# Fitting a nanobody to a DUF2190 protein

The starting design is a 113-residue nanobody set against a DUF2190 domain-containing protein from Actinomycetes. Nothing here is measured: every structure and every effect on binding is a prediction.

Target sequence: MSNPTFSLGELTRKAGKPVEKFRLVKETEGKIEHAGAEDFPFGVITEAAAPQTGPEDNVLAHGLPEIVRVGTTQRVVNIATDDVITAGAVVYAAADGKVSDQGSIKVGIADRAVKNGLVRVHLFHPSIFAPTAGSPAPTPAEN

Starting design: DVQLVESGGGLVQPGGSLRLSCAASESIEYIDLLAWYRQGPGEQRELVAVITNSGYTAYADSVKGRFTISRDNAKNMVYLLMSNLRPEDTAVYYCNRDYYSPWGQGTQVTVSS

In silico complex, binder last:
């Protein structure tokens, strides 16, 4: 078998809202939710999660953990899309943590065409497009 | 640790060309994304070009059609061929694999008459 993909750069976060697997996420006050088309994503998730708050938690969060691993480094990962995307296309942030072949925030490059509503993406490091105020050296993270 | 050292910058006139080089201290064959960034005076660092281990590329809109990123895994090199240079391309150019990896010194490109 090939070498396993090491989960370097994965962080754990509480879900601030219900989140679905294979979505880009943003961080708000230390919790995650699906990123929108105008968000620089914090990272990507491959497992679903939901908060454990409110009277709806059992209906919405039944069987789901509150804490989920978030991939915050460059990786090859499936991400949900509503679009037809071909291999080699640049992919952009889209609504609801999905990606599109149109947009303003480039998040990766498709490794192959869409299959079953998922596109395999060479995901850019989420901070690659984030501005670095005053040119500070990036802080190393355990990746 | 892979160290990446940038070179090839210089002073050029508008419309000119330069090729930047990025020499890696170790094999780059298994590094998925390699990229060039730049930082102009008083500006934030921005992505210029990226190349995957499969050879797919992406570019900033401001350089698309003028710049070409390439990689030579046998020589452990990444290149940025810059053509039709403009004064707005004046910046320090950096090569990196990972945002959290240490940044090198970069190589200065100055486009001026």
């Amino acid at each position: 078998m090939s070498n396993p993909t090491f989960s370097l750069g994965e962080l754990t976060r509480k879900a601030g809202k219900p989140v679905e697997k294979f979505r880009l996420v943003k961080e708000t006050e230390g919790k995650i939710e699906h990123a929108g088309a105008e968000d620089f994503p914090f990272g990507v998730i491959t497992e679903a999660a939901a908060p454990q708050t409110g009277p709806e938690d059992n209906v919405l969060a039944h069987g789901l953990p509150e804490i989920v691993r978030v991939g915050t480094t460059q990786r090859v990962v499936n991400i949900a899309t509503d679009d037809v995307i071909t291999a080699g296309a640049v992919v952009y942030a889209a609504a609801d943590g999905k990606v599109s072949d149109q947009g303003s925030i480039k998040v990766g490059i498709a490794d192959r065409a869409v299959k079953n509503g998922l596109v395999r993406v060479h995901l850019f490091h989420p901070s690659i497009f984030a501005p670095t105020a005053g040119s500070p050296a990036p802080t190393p993270a355990e990746n | 640790d892979v160290q990446l050292v940038e070179s090839g910058g210089g002073l050029v006139q508008p419309g000119g060309s330069l090729r930047l080089s990025c020499a890696a201290s170790e094999s780059i064959e298994y590094i998925d994304l390699l990229a060039w960034y730049r930082q102009g005076p008083g500006e934030q660092r921005e992505l210029v070009a990226v190349i995957t281990n499969s050879g797919y590329t992406a570019y900033a809109d401001s350089v698309k059609g003028r710049f070409t990123i390439s990689r030579d895994n046998a020589k452990n090199m990444v290149y940025l061929l810059m053509s039709n240079l403009r004064p707005e391309d004046t910046a320090v150019y950096y090569c990196n694999r990972d945002y959290y990896s240490p940044w090198g010194q970069g190589t200065q490109v100055t486009v001026s008459s």

Numbering runs sequentially along each chain rather than by an antibody scheme, and residues are the binder's unless marked as the target's.

In CDR1, D32 hydrogen-bonds to target H122. CDR2 covers target A87, G88, I109 and F124, while CDR3 reaches target Q74, H125 and P138. From the framework, L47 leans on target I128, and D61 forms a salt bridge with target K106.

## CDR3 and the neighbouring loops

Does S54->K + Y100->D make this binder stickier? S54 grazes target H122, and Y100 grazes target H125, S127 and P140. No, it is predicted to be less sticky. No reliable pose emerges, so contacts cannot explain the loss.

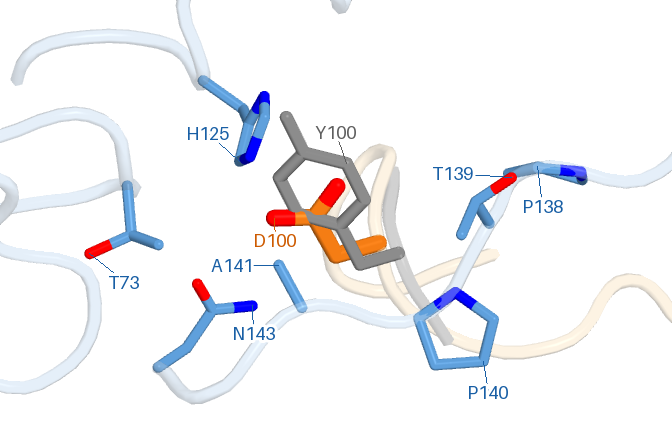
Y100->D overlaid on the earlier pose near target H125 and P140, with the old side chain gray, the new one orange and target residues blue. Each close-up shows one of several predicted models, with close polar atoms joined by dashes; the description keeps to bonds found in a majority of the models.

What is the binding outcome of R97->P + Y99->D? R97 makes a backbone hydrogen bond to target Q74, and Y99 rests against target H125 and P138. Predicted binding is impaired. The pose is uncertain, but proline may distort the backbone that meets target Q74, and aspartate offers less packing surface than tyrosine.

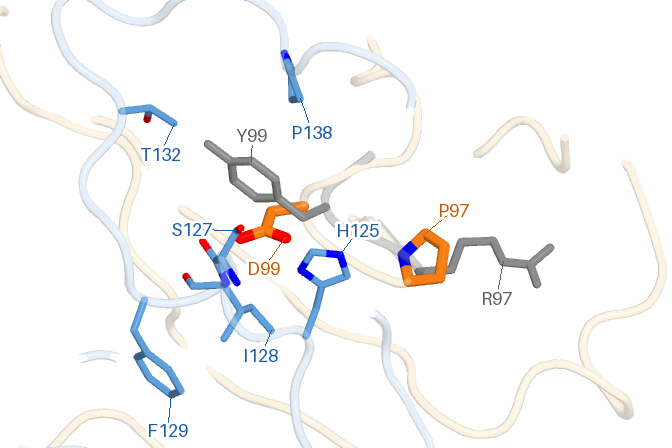
R97->P + Y99->D on the earlier pose, near target H125, I128 and P138.

Does D32->N + Y99->G improve binding? D32 hydrogen-bonds to target H122, and Y99 contacts target H125 and P138. No, predicted binding is worse. With no dependable pose, one guess is that glycine leaves CDR3 too flexible.

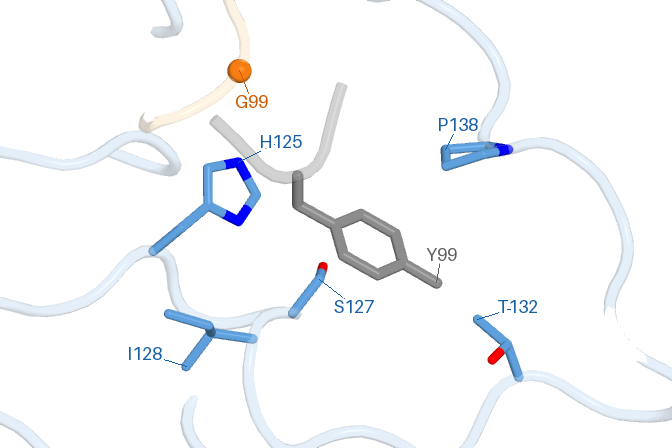
Y99->G on the earlier pose, near target H125 and P138.

Does S54->K + R97->I make the binder stickier? S54 only brushes target H122, while the R97 backbone bonds to target Q74. Yes, it is predicted to be far stickier, and this becomes the best design so far.

K54 lies against target D111, forming a salt bridge and a hydrogen bond to its backbone, and I97 keeps the bond to target Q74. The binder shifts: Y100 gains a hydrogen bond to target H125 and the Y59 backbone gains one to target K106, while D32 loses its bond to target H122. Pairing opposite charges probably helps, but K54 also appears in the first round's loss, so its partner mutation seems to matter.

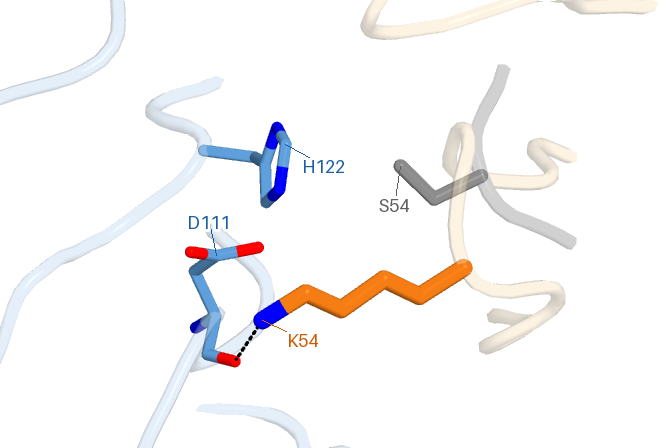
S54->K beside target D111 and H122.

## The surface around target I109, H122 and Q74

How does binding respond to T52->M + Y56->Q + T57->Y? T52 contacts target I109 and H122, Y56 covers target A87, G88 and I109, and T57 skims target V90 and I109. Predicted binding is severely impaired. No clear pose results; larger residues may crowd CDR2 just as it loses a flat ring suited to covering small target residues.

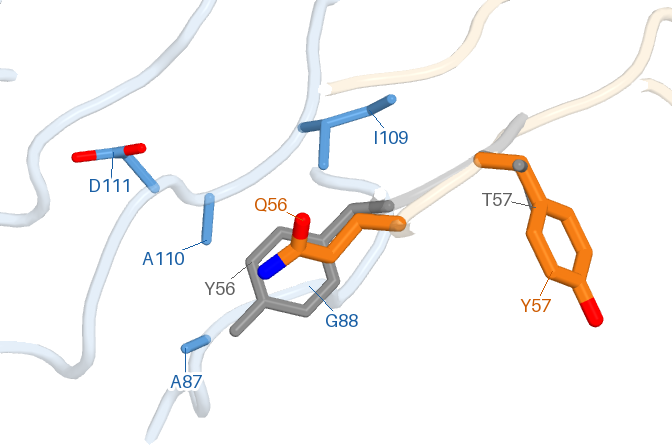
Y56->Q + T57->Y on the earlier pose, near target A87, G88 and I109.

Does L33->Y + Y100->I improve binding? L33 touches target Q74, while Y100 lies against target T73 and hydrogen-bonds to target H125. No, computed binding is much worse. The placement is unresolved, but tyrosine may be too bulky at 33, and isoleucine's side chain cannot hydrogen-bond.

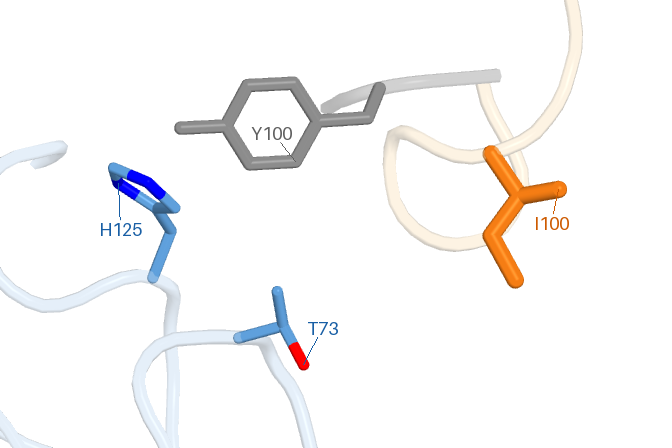
Y100->I on the earlier pose, near target T73 and H125.

Is the binder stickier with D32->R + Y56->S? D32 now sits against target V76, and Y56 against target A87, G88 and I109. No, it is predicted to be far less sticky. There is no trustworthy pose, though serine presumably gives up the ring's packing, and arginine may be repelled by nearby target R75.

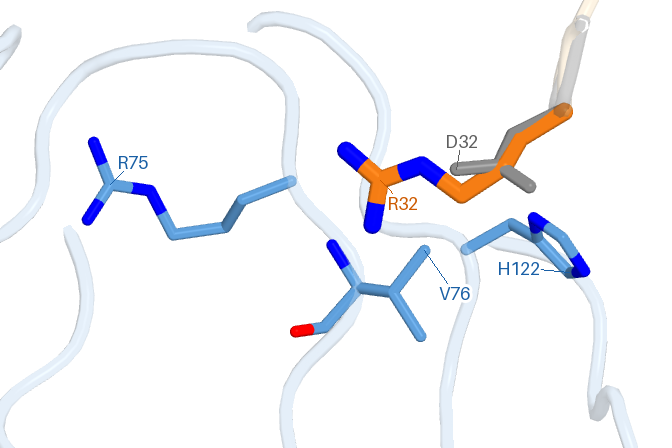
D32->R on the earlier pose, near target R75, V76 and H122.

What does T52->D + Y99->W + Y100->I do to binding? T52 meets target I109 and H122, Y99 now meets target I128, and Y100 meets target T73 and H125. Modelled binding is greatly impaired, with no settled pose. A charge beside nonpolar target I109, extra bulk at 99 or the lost hydrogen-bonding group at 100 could each contribute.

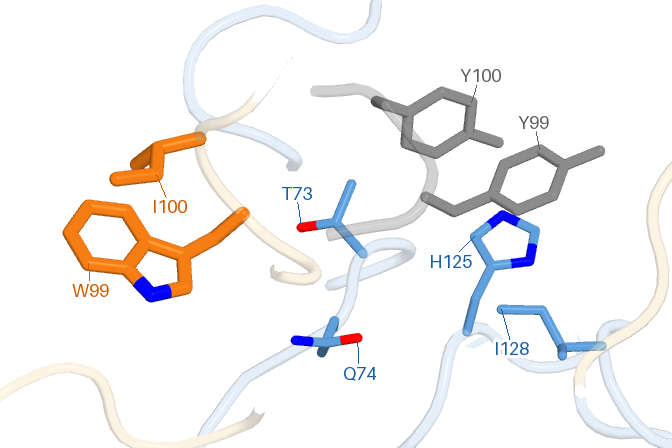
Y99->W + Y100->I on the earlier pose, near target T73, H125 and I128.

Does L33->G + T52->P improve binding? L33 leans on target Q74, and T52 on target I109 and H122. No, binding is expected to be much worse. The new contacts are unknown, but glycine removes a packing side chain and proline may bend CDR2 out of shape.

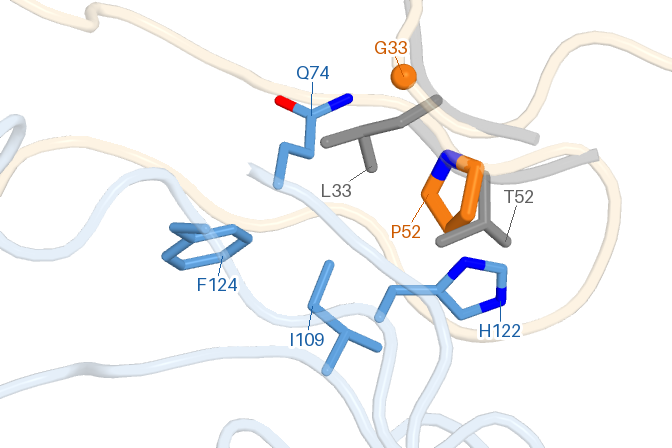
L33->G + T52->P on the earlier pose, near target Q74, I109 and H122.

## CDR3 between target Q74 and H125

Does V50->P + I97->V + Y99->V make the binder stickier? V50 touches target F124, the I97 backbone bonds to target Q74, and Y99 touches target I128. Yes, it is predicted to be stickier, and all three mutations carry forward.

P50 reaches target I109 as well as F124, V97 keeps the backbone bond, and V99 settles against target H125. Compact nonpolar side chains seem to fit this surface, although no single mutation can take the credit.

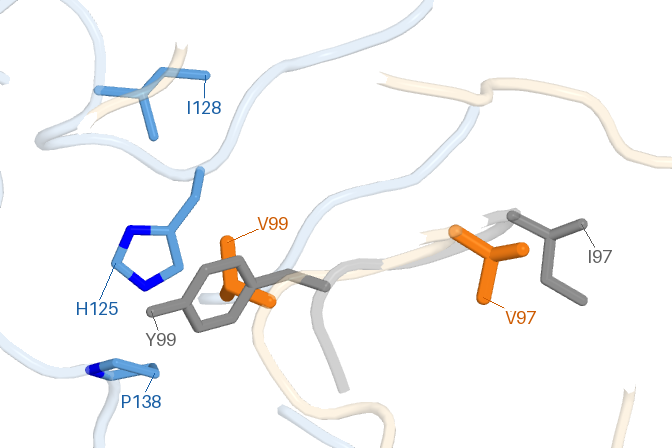
I97->V + Y99->V with target H125, I128 and P138.

What is the binding outcome of T57->L + V97->T? T57 grazes target V90 and I109, and V97 holds the backbone bond to target Q74. Predicted binding is sharply impaired.

T97 keeps that bond, and L57 only brushes target I109. In a shifted pose, Y37 gains hydrogen bonds to target Q74 and H125, but L47, A58 and V99 lose their packing against target I128, I109 and H125, respectively. The new bonds apparently fail to repay that loss.

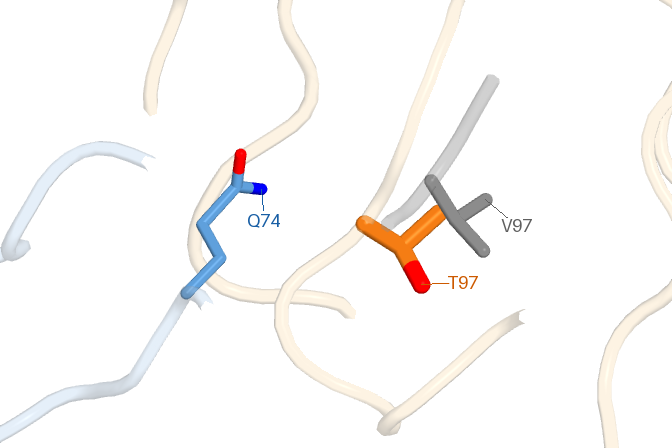
V97->T beside target Q74.

Does V97->A + V99->I improve binding? The V97 backbone bonds to target Q74, and V99 rests on target H125. No, predicted binding is worse. A97 retains its bond, while I99 moves against target R75 and makes a backbone-to-backbone hydrogen bond with target Q74. The shift costs Y100 its packing against target T73 and H125, which may outweigh the gain.

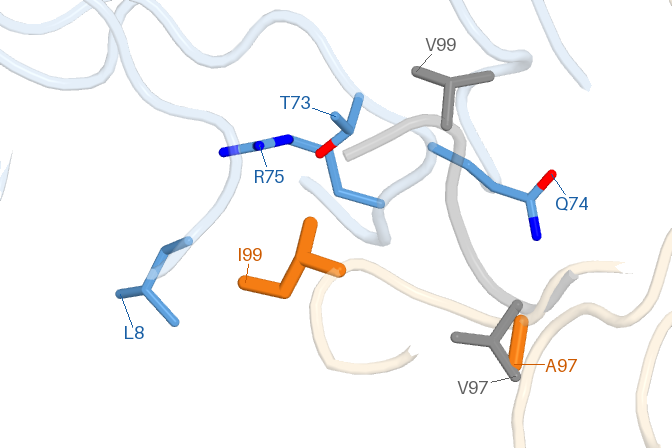
V97->A + V99->I near target T73, Q74 and R75, with the old binder laid onto the new pose.

## Across the loops, from target D111 to H125

Is the binder stickier with K54->Y + V97->R? K54 forms the salt bridge with target D111, and the V97 backbone bonds to target Q74. No, it is predicted to be far less sticky. The pose is unclear, but tyrosine cannot supply the positive charge, and arginine may be too long at 97.

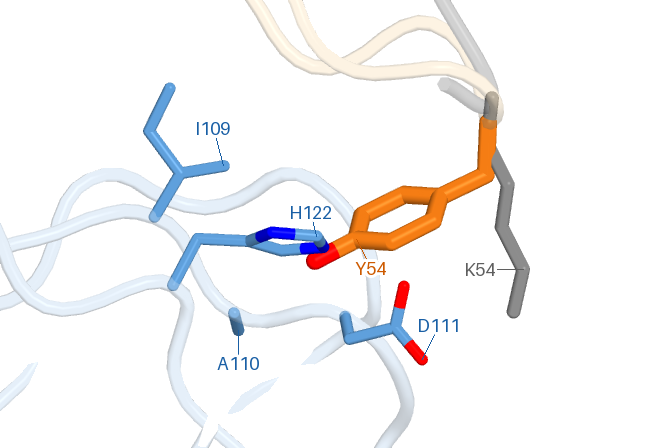
K54->Y on the earlier pose, near target D111 and H122.

How does binding fare with K54->I + V97->L + Y100->E? K54 pairs with target D111, V97 bonds to target Q74, and Y100 contacts target T73 and H125. Computed binding is heavily impaired, and no reliable pose emerges. Losing the salt bridge is a plausible cause shared with the previous round, though neither round isolates it.

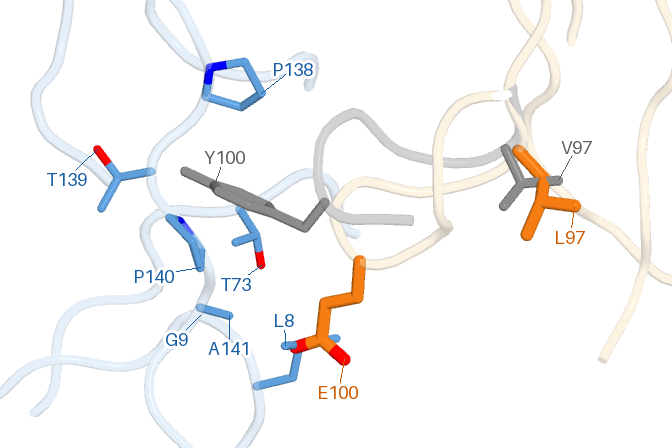
V97->L + Y100->E on the earlier pose, near target T73, P138 and P140.

Does L33->A + V99->A improve binding? L33 sits against target Q74, and V99 against target H125. No, predicted binding is much worse. The binder shifts, bringing A33 to target F124 and A99 to target I128, while L47 leaves target F124. Alanines are probably too short to support the earlier fit.

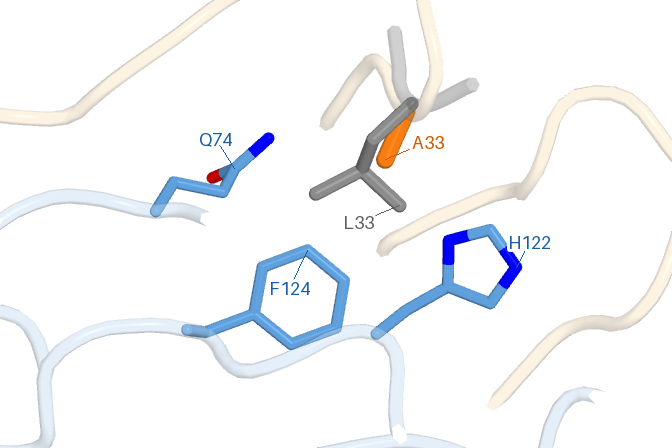
L33->A with target Q74, H122 and F124.

Does D32->N + L33->M make the binder stickier? D32 touches target V76, and L33 touches target Q74. No, it is expected to be far less sticky. Without a dependable pose, contacts cannot explain why such mild changes cost so much.

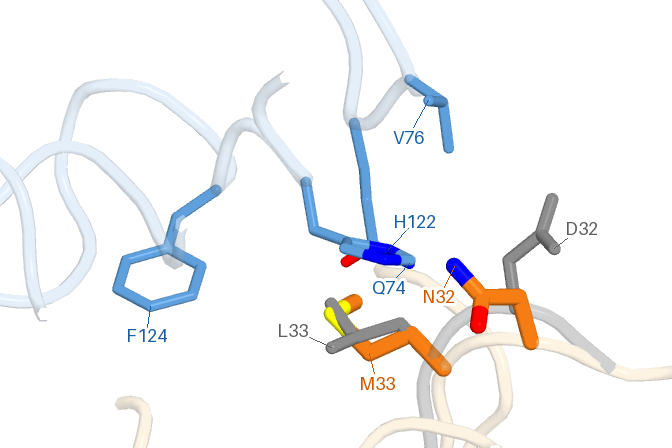
D32->N + L33->M on the earlier pose, near target Q74, V76 and H122.

What does Y56->F + Y100->D do to binding? Y56 currently covers target A87 and G88, while Y100 lies against target T73 and H125, hydrogen-bonding to the latter. Predicted binding is improved, making this the best design so far.

The pose shifts, and F56 covers target I109 as well as A87 and G88, suggesting that the ring matters more than its hydroxyl. D100 gives up the packing but still hydrogen-bonds to target H125, a natural partner for a carboxylate. K54 and D100 together fare poorly in the first round, so their value seems to depend on the surrounding residues.

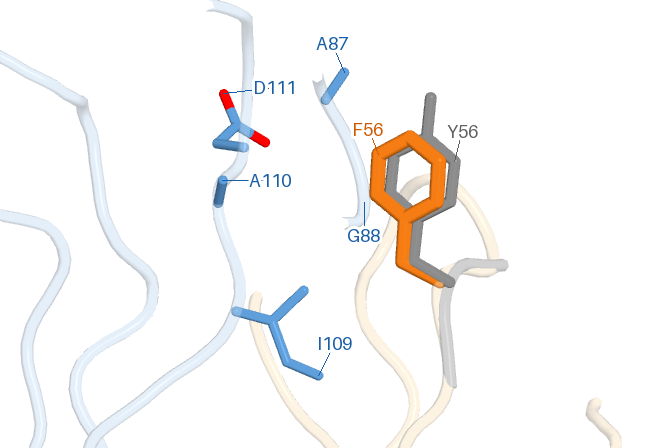
Y56->F near target A87, G88 and I109, with the old binder laid onto the new pose.

Does L33->I + P50->K + V99->I improve binding? L33 contacts target Q74, P50 contacts target I109 and F124, and V99 contacts target H125. No, modelled binding is much worse. The placement is uncertain, but lysine would bring a charge into a nonpolar patch, and either isoleucine may fit badly.

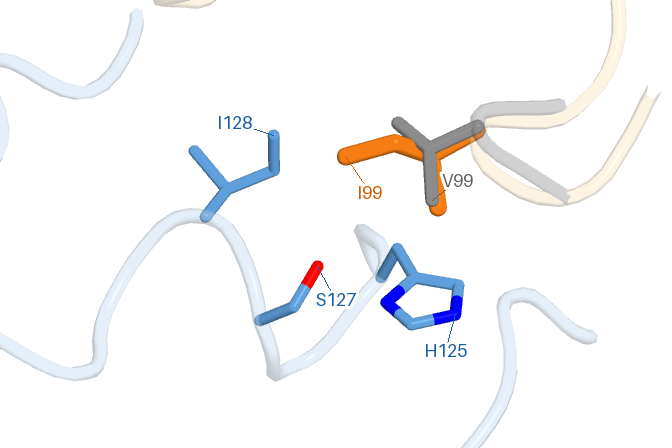
V99->I on the earlier pose, near target H125, S127 and I128.

## The whole interface

The best design overall comes from round 17. It carries V50->P + S54->K + Y56->F + R97->V + Y99->V + Y100->D and is predicted to bind far better than the start, with a confidently modelled interface.

Final design: DVQLVESGGGLVQPGGSLRLSCAASESIEYIDLLAWYRQGPGEQRELVAPITNKGFTAYADSVKGRFTISRDNAKNMVYLLMSNLRPEDTAVYYCNVDVDSPWGQGTQVTVSS

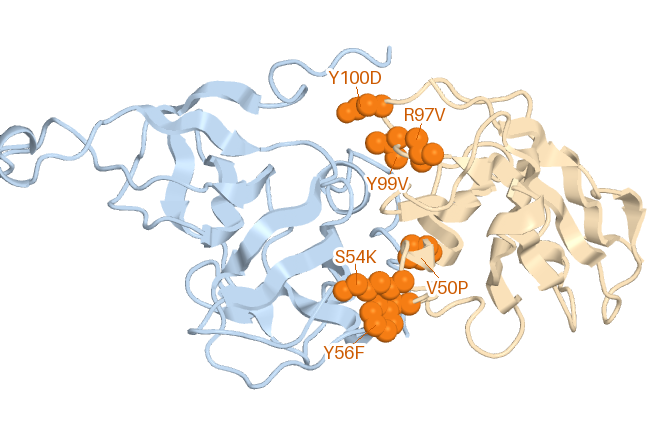
The final complex, with the target pale blue, the binder pale orange and side chains that differ from the start as orange spheres.

In CDR2, the predictions favor a lysine at 54 facing target D111, an aromatic ring at 56 over target A87, G88 and I109, and compact, uncharged residues at 50 and 52 against target I109, H122 and F124. In CDR3, they favor valines at 97 and 99, with a backbone bond from 97 to target Q74, and a hydrogen-bonding side chain at 100 for target H125. D32 and L33 stay against target V76 and Q74, while framework L47 covers target F124 and I128, and D61 pairs with target K106.

The predictions argue against replacing D32, L33 or T52, removing the charge at 54 or the ring at 56, enlarging T57, and placing charges at 50 or 52. Because every round changes several residues, these preferences are inferred from combinations and may not hold for each mutation alone.